Designing an antibody Fv against HPr

The target is the phosphocarrier protein HPr from Clostridia.

Target sequence: MVKEKITVVNKSGIHMRPATELSKLAAGLSSDIKILSGGNEINPKSILILMSAGITKGTEIEVICEGETEEQDLKVLLEAIAGGLGEA

Starting heavy and light chains, each numbered sequentially: VH: EVQLVQSGAEVKKPGSSVKVSCKASGGTSSAVEVSWVRQAPGQGLEWMGGIDTILDIPNYAQKFQGRVTITADESTSTAYMELSSLRSEDTAVYYCARADYIGGRKGGLLDSWGQGTLVTVSS VL: NFMLTQPHSVSESPGKTVTISCTRSSGSFNSGALYWYQQRPGSAPTTVIYRADERPSGVPDRFSGSIDSSSNSASLTISGLKTEDEADYYCQSLDLSTNNLVFGGGTKLTVL

Structure prediction before any mutation:
């Protein structure tokens, strides 16, 4: 299991477009992936869940990956989030 | 404005299956999820499952796992719910509901409901 | 999953204010995943509150929602009650880890 904290940079947080990008990316990875935010465990492989989670600009989230490719998958997710999920 | 139109009422025998359709028409919003919710006579709302229409990934309530199949056909803007091994307690009105998203607006309309489909299971 | 508990029925006179509670059995409410629906007899539900306290277009501002974290309870408040508000009201939340929807048992509002 690997994990790392990261701050969301999107001006409107994780709304439809970044939620779609993140969930598509997460769904294509083989790790078990969880996001911790505001005391909640969030399944990032669902667009509806991501939009419902209340993740706004400046929110610190923790990305957790577990599986055979966990280190590479975490790196891919963190780079996408830092890059603004298609909005940066 | 999106409207969800469901297929018509059905009368089924125990042990058979039913497939209810839910077609979206009008509006320009994109669906995020289609959920299926049923309501037995005089009872409350019961979630059966749904499908993420962008990722094409269904999710089912444990009570219905193994009996329900939810699919979506993007080309016709139609979702389907199939319930097998019907029993008399499956008599209910079956609703589809969509979580629609209107581009980035806080508080946008994420939800539209179909008119309901009465399924009666009788011997 | 958690359960959502609502009173079976509430009643109040026209022009008054009513509050319908929705208590979550375990874990905390997430305001982004809390909805209220109105259902009149013979009709499909319609959304009156989403994201705990936001109103869809066309819903009067006399409908409001809130969360009280100390009691782990959500509330739908309807002020200036009108006879057309007589309906069943459901709270609904989302289990963010499983994407399961959870409905409350519903509350029948009678306007006397």
């Amino acid at each position: 299991m690997v994990k790392e904290k990261i701050t969301v940079v999107n001006k409107s947080g994780i709304h439809m477009r970044p939620a779609t990008e993140l969930s598509k990316l997460a769904a294509g990875l083989s790790s078990d992936i969880k996001i911790l935010s505001g005391g909640n465990e969030i399944n990032p492989k669902s667009i509806l869940i991501l939009m419902s989670a209340g993740i706004t600009k400046g929110t610190e989230i923790e990305v957790i990956c577990e599986g055979e490719t966990e280190e590479q998958d975490l790196k891919v997710l963190l780079e996408a989030i830092a890059g603004g999920l298609g909005e940066a | 404005e999106v409207q969800l139109v469901q297929s018509g009422a059905e009368v089924k025998k125990p042990g058979s299956s039913v497939k209810v359709s839910c077609k979206a028409s009008g509006g320009t919003s994109s669906a995020v999820e289609v959920s299926w919710v049923r309501q037995a006579p005089g009872q409350g709302l019961e979630w059966m499952g749904g499908i993420d229409t962008i990722l094409d990934i269904p999710n089912y309530a444990q009570k219905f796992q193994g009996r329900v199949t939810i699919t979506a056909d993007e080309s016709t803007s139609t979702a389907y719910m199939e319930l097998s091994s019907l029993r008399s307690e499956d008599t209910a009105v079956y609703y589809c509901a969509r979580a629609d998203y209107i581009g980035g607006r806080k508080g946008g309309l994420l939800d539209s409901w179909g008119q309901g489909t009465l399924v009666t299971v009788s011997s | 999953n958690f359960m959502l508990t609502q009173p079976h029925s509430v009643s109040e006179s026209p022009g008054k204010t009513v509050t319908i509670s929705c208590t979550r059995s375990s874990g905390s409410f997430n305001s982004g995943a809390l909805y209220w629906y109105q259902q009149r007899p013979g009709s499909a539900p319609t959304t009156v509150i989403y994201r705990a306290d936001e109103r869809p277009s066309g819903v009067p501002d006399r409908f409001s929602g809130s969360i009280d974290s100390s009691s782990n309870s959500a509330s739908l408040t309807i002020s200036g009650l009108k006879t057309e508000d007589e309906a069943d009201y459901y709270c609904q939340s989302l289990d963010l880890s499983t994407n399961n929807l959870v409905f409350g048992g519903g509350t029948k509002l009678t306007v006397l």

All structures and outcomes here are computed, not measured, and come from assessing the interface of a predicted complex.

Step 1. What comes of heavy Leu55Asn + Tyr101Met? Leu55 rests against target Ser23 and Lys24, and Tyr101 against target Met16 and Met51.

Prediction: The pair is computed to be about neutral, so the starting design remains the baseline. Asn55 hydrogen-bonds to target Ser23, Met101 keeps only target Met16, and light Asn99 gains a hydrogen bond to target Ser46. The new polar contacts may offset the lost packing.

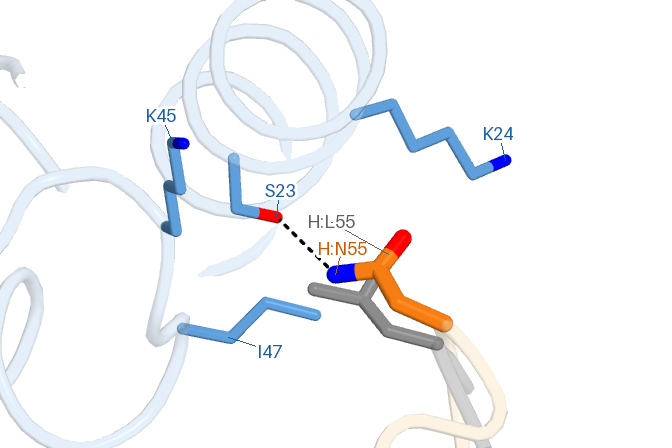
Heavy Leu55Asn near target Ser23 and Lys24, with the old side chain gray, the new one orange and target residues blue. Throughout, dashed lines are the polar contacts of just the one model drawn; the discussion ignores those that don't recur across predictions.

Step 2. How does light Leu96Ile fare? This CDR-L3 leucine lies against target Asn40, Ile42, Ile49 and Ala53, and its backbone hydrogen-bonds to that of target Asn43.

Prediction: It is computed to be strongly unfavorable, and the antibody can no longer be placed reliably. Isoleucine is similarly hydrophobic but branches closer to the backbone, which may disturb the packing or the hydrogen bond.

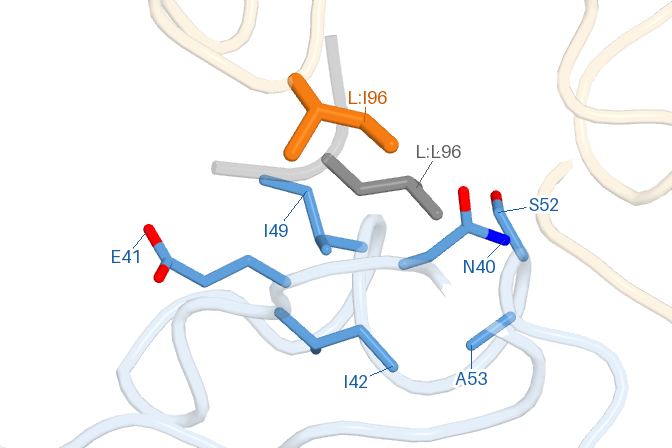
Light Leu96Ile with target Asn40, Ile42, Ile49 and Ala53.

Step 3. What about heavy Glu33Phe + heavy Ile54Trp + light Ala33Leu? Glu33 contacts target Leu48, Ile54 contacts target Ile47, and Ala33 just grazes target Ser52.

Prediction: This combination is computed to be highly unfavorable, with no dependable pose. The larger side chains may crowd the interface, though none can be blamed individually.

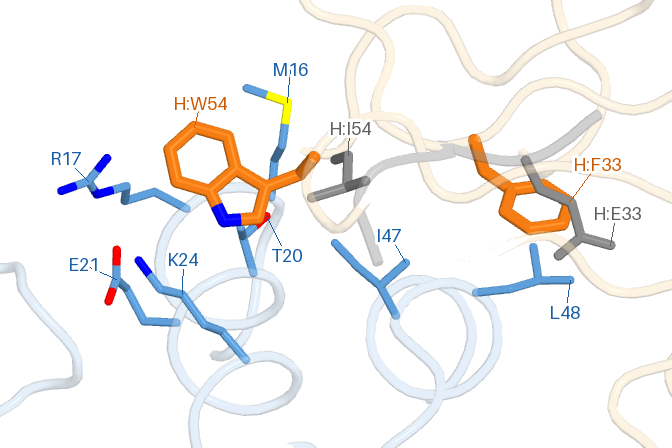
Heavy Glu33Phe + Ile54Trp with target Met16, Thr20, Ile47 and Leu48.

Step 4. What does light Leu96Phe do at the patch where leucine meets target Asn40, Ile42, Ile49 and Ala53?

Prediction: The change is computed to be strongly favorable and enters the baseline. Phe96 keeps those contacts and the backbone hydrogen bond while also reaching target Ser52, and light Asn99 now leans on target Asn43. The flat ring probably covers this largely hydrophobic patch more fully, without branching next to the backbone.

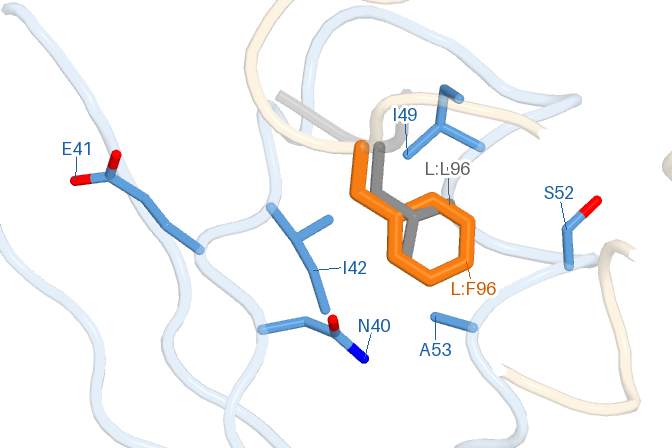
Light Leu96Phe with target Ile42, Ile49, Ser52 and Ala53.

Step 5. What follows from heavy Glu33Ala + Thr53Pro? Glu33, in CDR-H1, sits against target Leu48, while Thr53, in CDR-H2, has no consistent target contact.

Prediction: Computed to be favorable, both changes are carried forward. Ala33 still meets target Leu48, and heavy Leu109 gains contact with target Met51, although light Asn99 loses target Asn43. Removing a charge beside a leucine may help, and proline may steady the loop, but their effects cannot be separated.

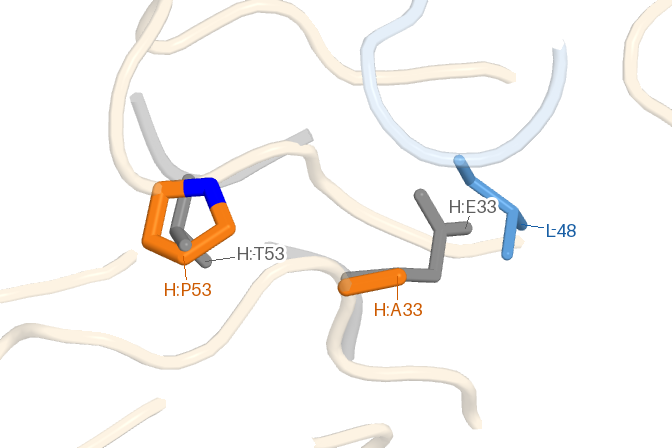
Heavy Glu33Ala + Thr53Pro with target Leu48.

Step 6. How does the baseline respond to heavy Asp111His + light Ser31Thr + light Gly32Pro? Asp111 and Ser31 make no steady contact, and Gly32 only brushes target Ser52.

Prediction: The set is computed to be favorable and gives a new baseline. Thr31 settles against target Ala53, Pro32 grazes target Ser52 and Gly54, and His111 has no steady partner. Light Asn30 trades its hydrogen bond to the target Ala53 backbone for bonds to target Asn40 and the Gly38 backbone. CDR-L1 may be better seated, though no single change can take the credit.

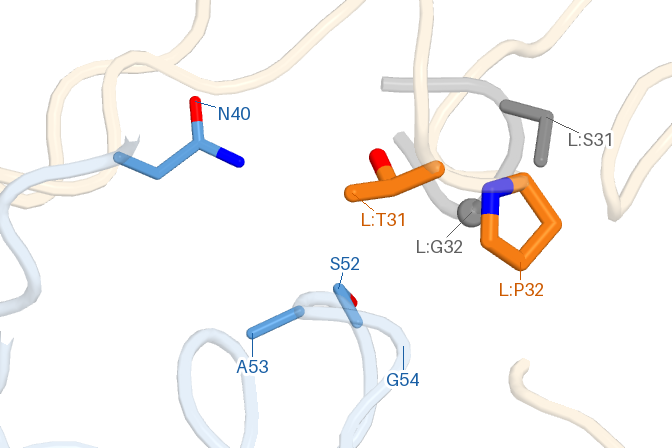
Light Ser31Thr + Gly32Pro with target Asn40, Ser52, Ala53 and Gly54.

Step 7. What is the effect of heavy Arg105Tyr, at a CDR-H3 position with no regular target contact?

Prediction: Tyrosine is computed to be unfavorable, so arginine stays. The new residue also lacks steady contact, leaving the result unexplained.

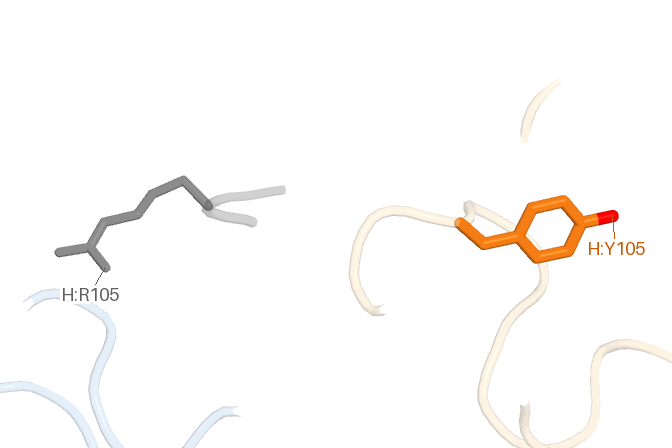
Heavy Arg105Tyr, with the old binder laid onto the new pose and no target residue close enough to draw.

Step 8. What happens with heavy Lys106Pro + light Ala33Ser? Lys106 has no lasting target contact, and Ala33 lightly touches target Ser52.

Prediction: Together they are computed to be very unfavorable, and the pose becomes uncertain. Proline might distort CDR-H3, but the serine could also contribute.

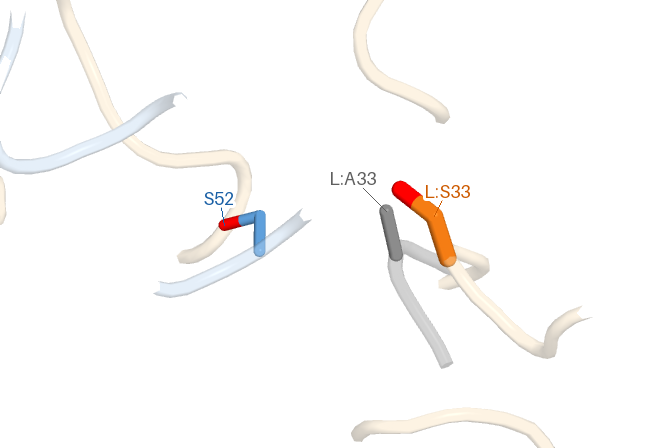
Light Ala33Ser near target Ser52, with the variant laid onto the baseline pose.

Step 9. How does heavy Ile57Val compare? This CDR-H2 isoleucine only skims target Ala27 and Lys45.

Prediction: Removing a methyl group here is computed to be strongly unfavorable. Val57 has no steady target contact. The loss of such faint contacts hardly explains so large an effect, and isoleucine may also support the loop's shape.

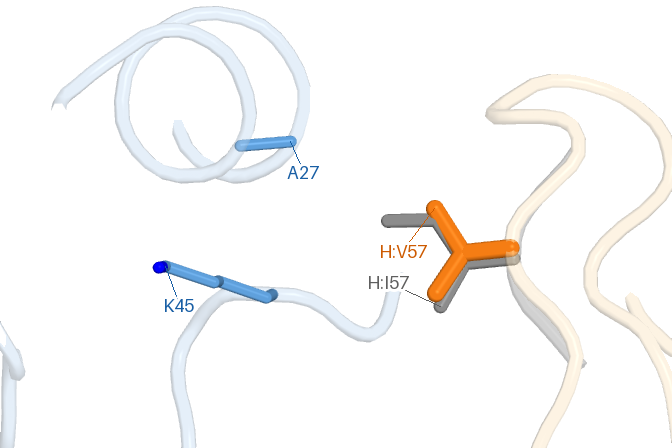
Heavy Ile57Val with target Ala27 and Lys45.

Step 10. What results from heavy Tyr101Glu + Leu110Glu? In CDR-H3, Tyr101 covers target Met16 and Met51, while Leu110 makes no steady contact.

Prediction: The outcome is computed to be highly unfavorable, with no reliable placement. Glutamate is probably a poor partner for nonpolar methionines, and a charge at position 110 could disturb the antibody itself.

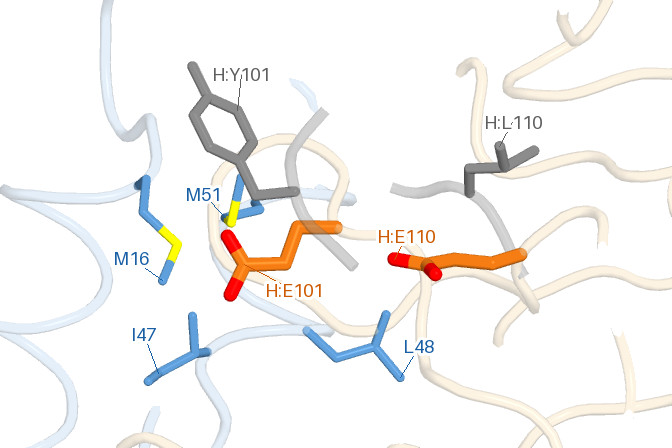
Heavy Tyr101Glu + Leu110Glu laid onto the baseline pose, with target Met16, Ile47, Leu48 and Met51.

Step 11. What about heavy Ser30Arg + heavy Tyr101Glu + light Ala33Ser? Ser30 has no regular partner, Tyr101 lies on target Met16 and Met51, and Ala33 grazes target Ser52.

Prediction: These changes are computed to be strongly unfavorable. Arg30 brings positive charge near target Lys24, Glu101 retains only target Met16, and Ser33 has no steady contact. Heavy Leu109 loses target Met51, light Thr31 loses target Ala53, and light Asn30 loses its bond to target Gly38. Both charge repulsion and reduced packing could contribute.

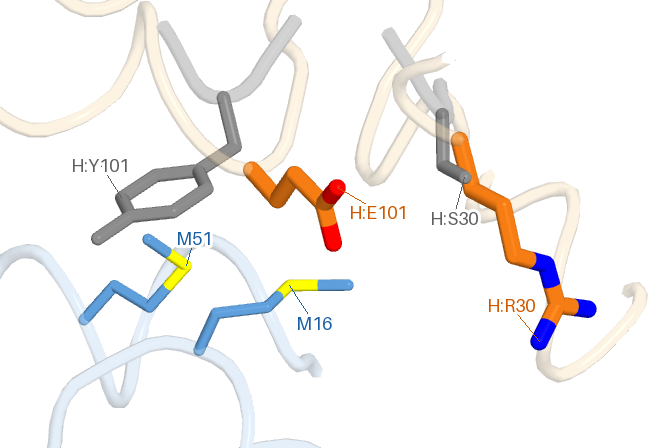
Heavy Ser30Arg + Tyr101Glu with target Met16 and Met51.

Step 12. How does heavy Tyr101Glu + light Ala33Ser fare, replacing just the tyrosine on target Met16 and Met51 and the alanine near target Ser52?

Prediction: The pair is computed to be strongly unfavorable even without Arg30. The pose shifts and Glu101 again keeps only target Met16. Light Pro32 gains packing against target Gly54, but heavy Val32 loses target Ile47 and Leu48, and heavy Leu55 loses Ile47. The tyrosine may help anchor the heavy chain, though its replacement is not isolated here.

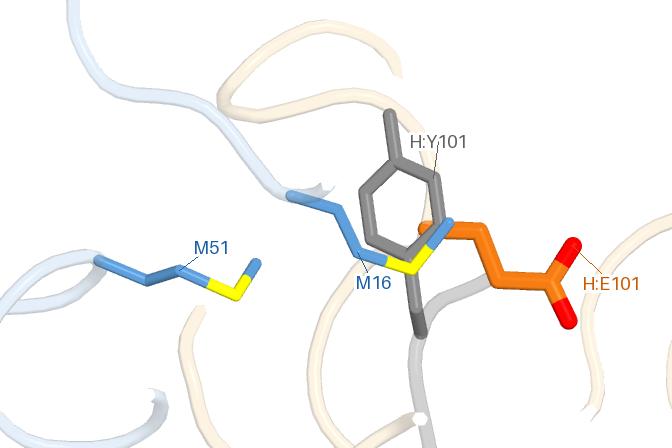
Heavy Tyr101Glu with target Met16 and Met51.

Step 13. What comes of heavy Ala33Gly + heavy Asp52Glu + light Phe96Leu? Ala33 touches target Leu48, Asp52 rests on target Ile47 and hydrogen-bonds to its backbone, and Phe96 covers the patch around target Ile42 and Ile49.

Prediction: Computed to be very unfavorable, this variant has no trustworthy pose. It undoes step 4, but leucine allowed a pose in the starting design, so glycine's flexibility or glutamate's extra length probably matters too.

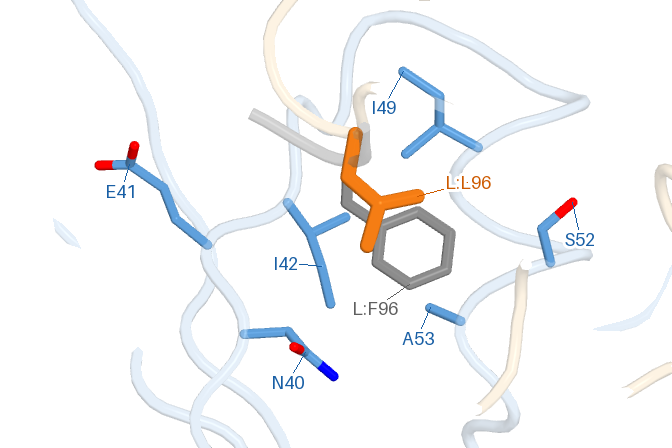
Light Phe96Leu with target Ile42, Ile49, Ser52 and Ala53.

Step 14. What does heavy Asp52Arg + light Asn30Tyr + light Pro32Leu do? Asp52 hydrogen-bonds to target Ile47, Asn30 to target Gly38 and Asn40, and Pro32 brushes target Ser52 and Gly54.

Prediction: The combination is computed to be highly unfavorable, and no clear pose emerges. Bulky replacements may disrupt hydrogen bonds suited to short polar side chains, although the cause cannot be assigned.

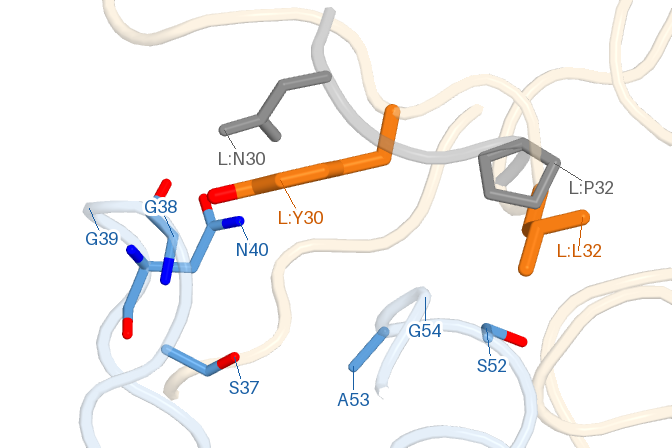
Light Asn30Tyr + Pro32Leu laid onto the baseline pose, with target Gly38, Asn40, Ser52 and Gly54.

Step 15. What happens with light Phe96Ile? The ring contacts target Asn40, Ile42, Ile49, Ser52 and Ala53.

Prediction: Isoleucine is computed to be strongly unfavorable and, as in step 2, leaves the placement uncertain. The same result in two backgrounds suggests that this site depends on shape as well as hydrophobicity.

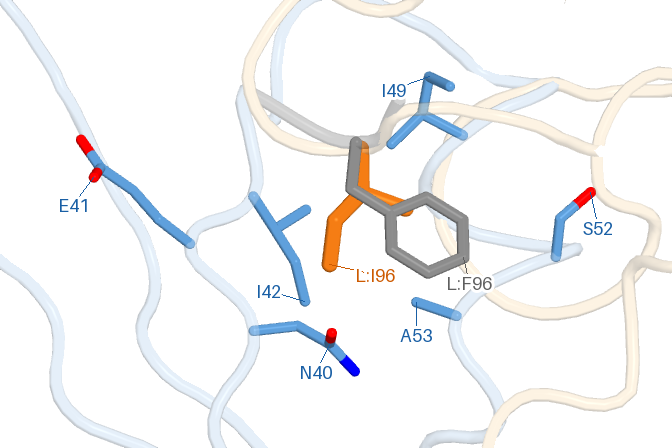
Light Phe96Ile laid onto the baseline pose, with target Ile42, Ile49, Ser52 and Ala53.

Step 16. What does heavy Leu110Glu do alone, where the leucine has no consistent target contact?

Prediction: By itself it is computed to be very unfavorable, with no dependable pose, so it could account for step 10. Target contacts offer no explanation, but leucine may support CDR-H3 or the pairing of the chains.

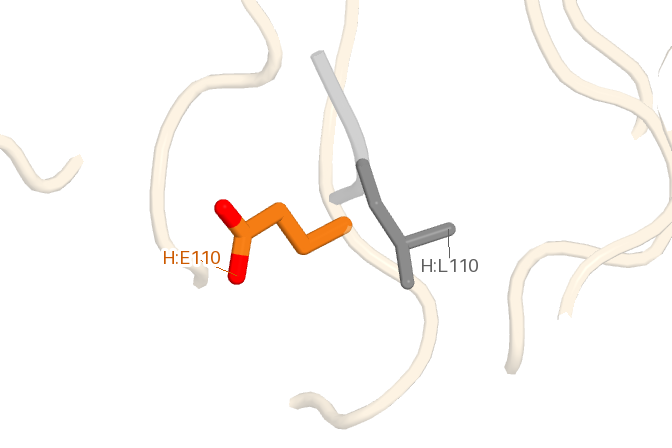
Heavy Leu110Glu laid onto the baseline pose, with no target residue close enough to draw.

Step 17. How does heavy Val32Ile + light Phe96Trp + light Asn99Ser turn out? Val32 meets target Met16, Ile47 and Leu48, Phe96 covers the patch around target Ile42, and Asn99 touches target Asn43 and Ile49.

Prediction: The set is computed to be strongly unfavorable, and the complex cannot be modelled with confidence. Isoleucine or tryptophan may overfill a snug site, or serine may be too short.

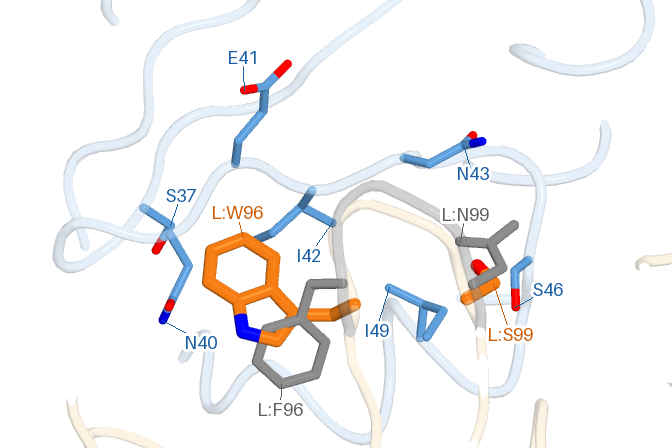
Light Phe96Trp + Asn99Ser laid onto the baseline pose, with target Ile42, Asn43, Ser46 and Ile49.

Step 18. What follows from heavy Ser30Arg + His111Trp, where neither existing residue steadily contacts the target?

Prediction: This pair is computed to be highly unfavorable. Neither new residue finds a steady partner. Light Pro32 gains packing against target Gly54, but heavy Tyr101 loses target Met16, heavy Leu109 loses target Met51, and light Thr31 loses target Ala53. The effect seems indirect, perhaps through altered loop positions.

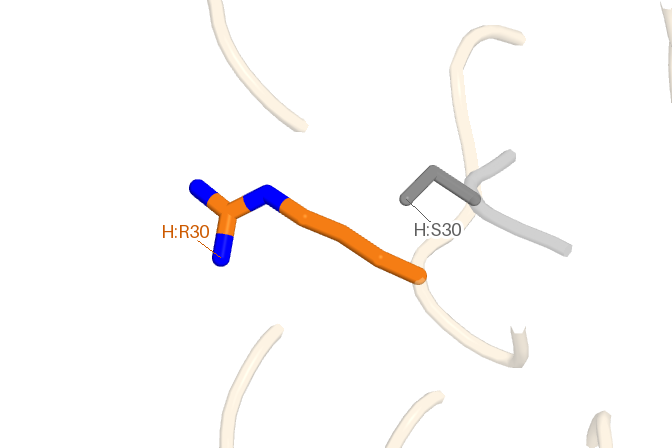
Heavy Ser30Arg, with no target residue close enough to draw.

The best design is the baseline reached in step 6, carrying heavy Glu33Ala + Thr53Pro + Asp111His and light Ser31Thr + Gly32Pro + Leu96Phe. It is computed to be far more favorable than the start, and its interface is predicted with confidence.

Final sequences: VH: EVQLVQSGAEVKKPGSSVKVSCKASGGTSSAVAVSWVRQAPGQGLEWMGGIDPILDIPNYAQKFQGRVTITADESTSTAYMELSSLRSEDTAVYYCARADYIGGRKGGLLHSWGQGTLVTVSS VL: NFMLTQPHSVSESPGKTVTISCTRSSGSFNTPALYWYQQRPGSAPTTVIYRADERPSGVPDRFSGSIDSSSNSASLTISGLKTEDEADYYCQSLDFSTNNLVFGGGTKLTVL

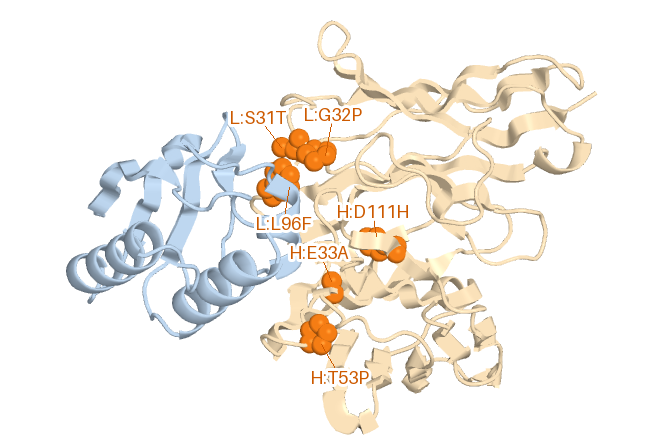
The final complex, with the target pale blue, the antibody pale orange and side chains that differ from the start as orange spheres.

The predictions favor close, mostly nonpolar coverage of the target's helical stretch from Ile47 to Ala53 and nearby Met16 and Ile42. The clearest preference is at light 96, where phenylalanine does much better than leucine and keeps the backbone hydrogen bond to target Asn43. Around it, light Leu94 covers target Leu48 and Ile49, light Ser97 pairs backbones with target Glu41, and light Asn99 meets target Asn43 and Ile49.

On the heavy chain, the favored design puts small Val32 and Ala33 against target Leu48, aliphatic Ile54 and Leu55 against target Ile47, and aromatic Tyr101 across target Met16 and Met51, supported by Leu109. Short polar side chains at heavy Asp52 and light Asn30 supply hydrogen bonds, while light Thr31 meets target Ala53. These preferences are less certain, since they rest on contacts and combined changes, and heavy Leu55Asn + Tyr101Met is tolerated.

The predictions argue against isoleucine at light 96 and, more tentatively, against glutamate at heavy 101, arginine at heavy 30 and enlarging several contact residues at once. They also favor keeping heavy Ile57, Arg105 and Leu110, where single changes are computed to be unfavorable despite little or no contact with the target.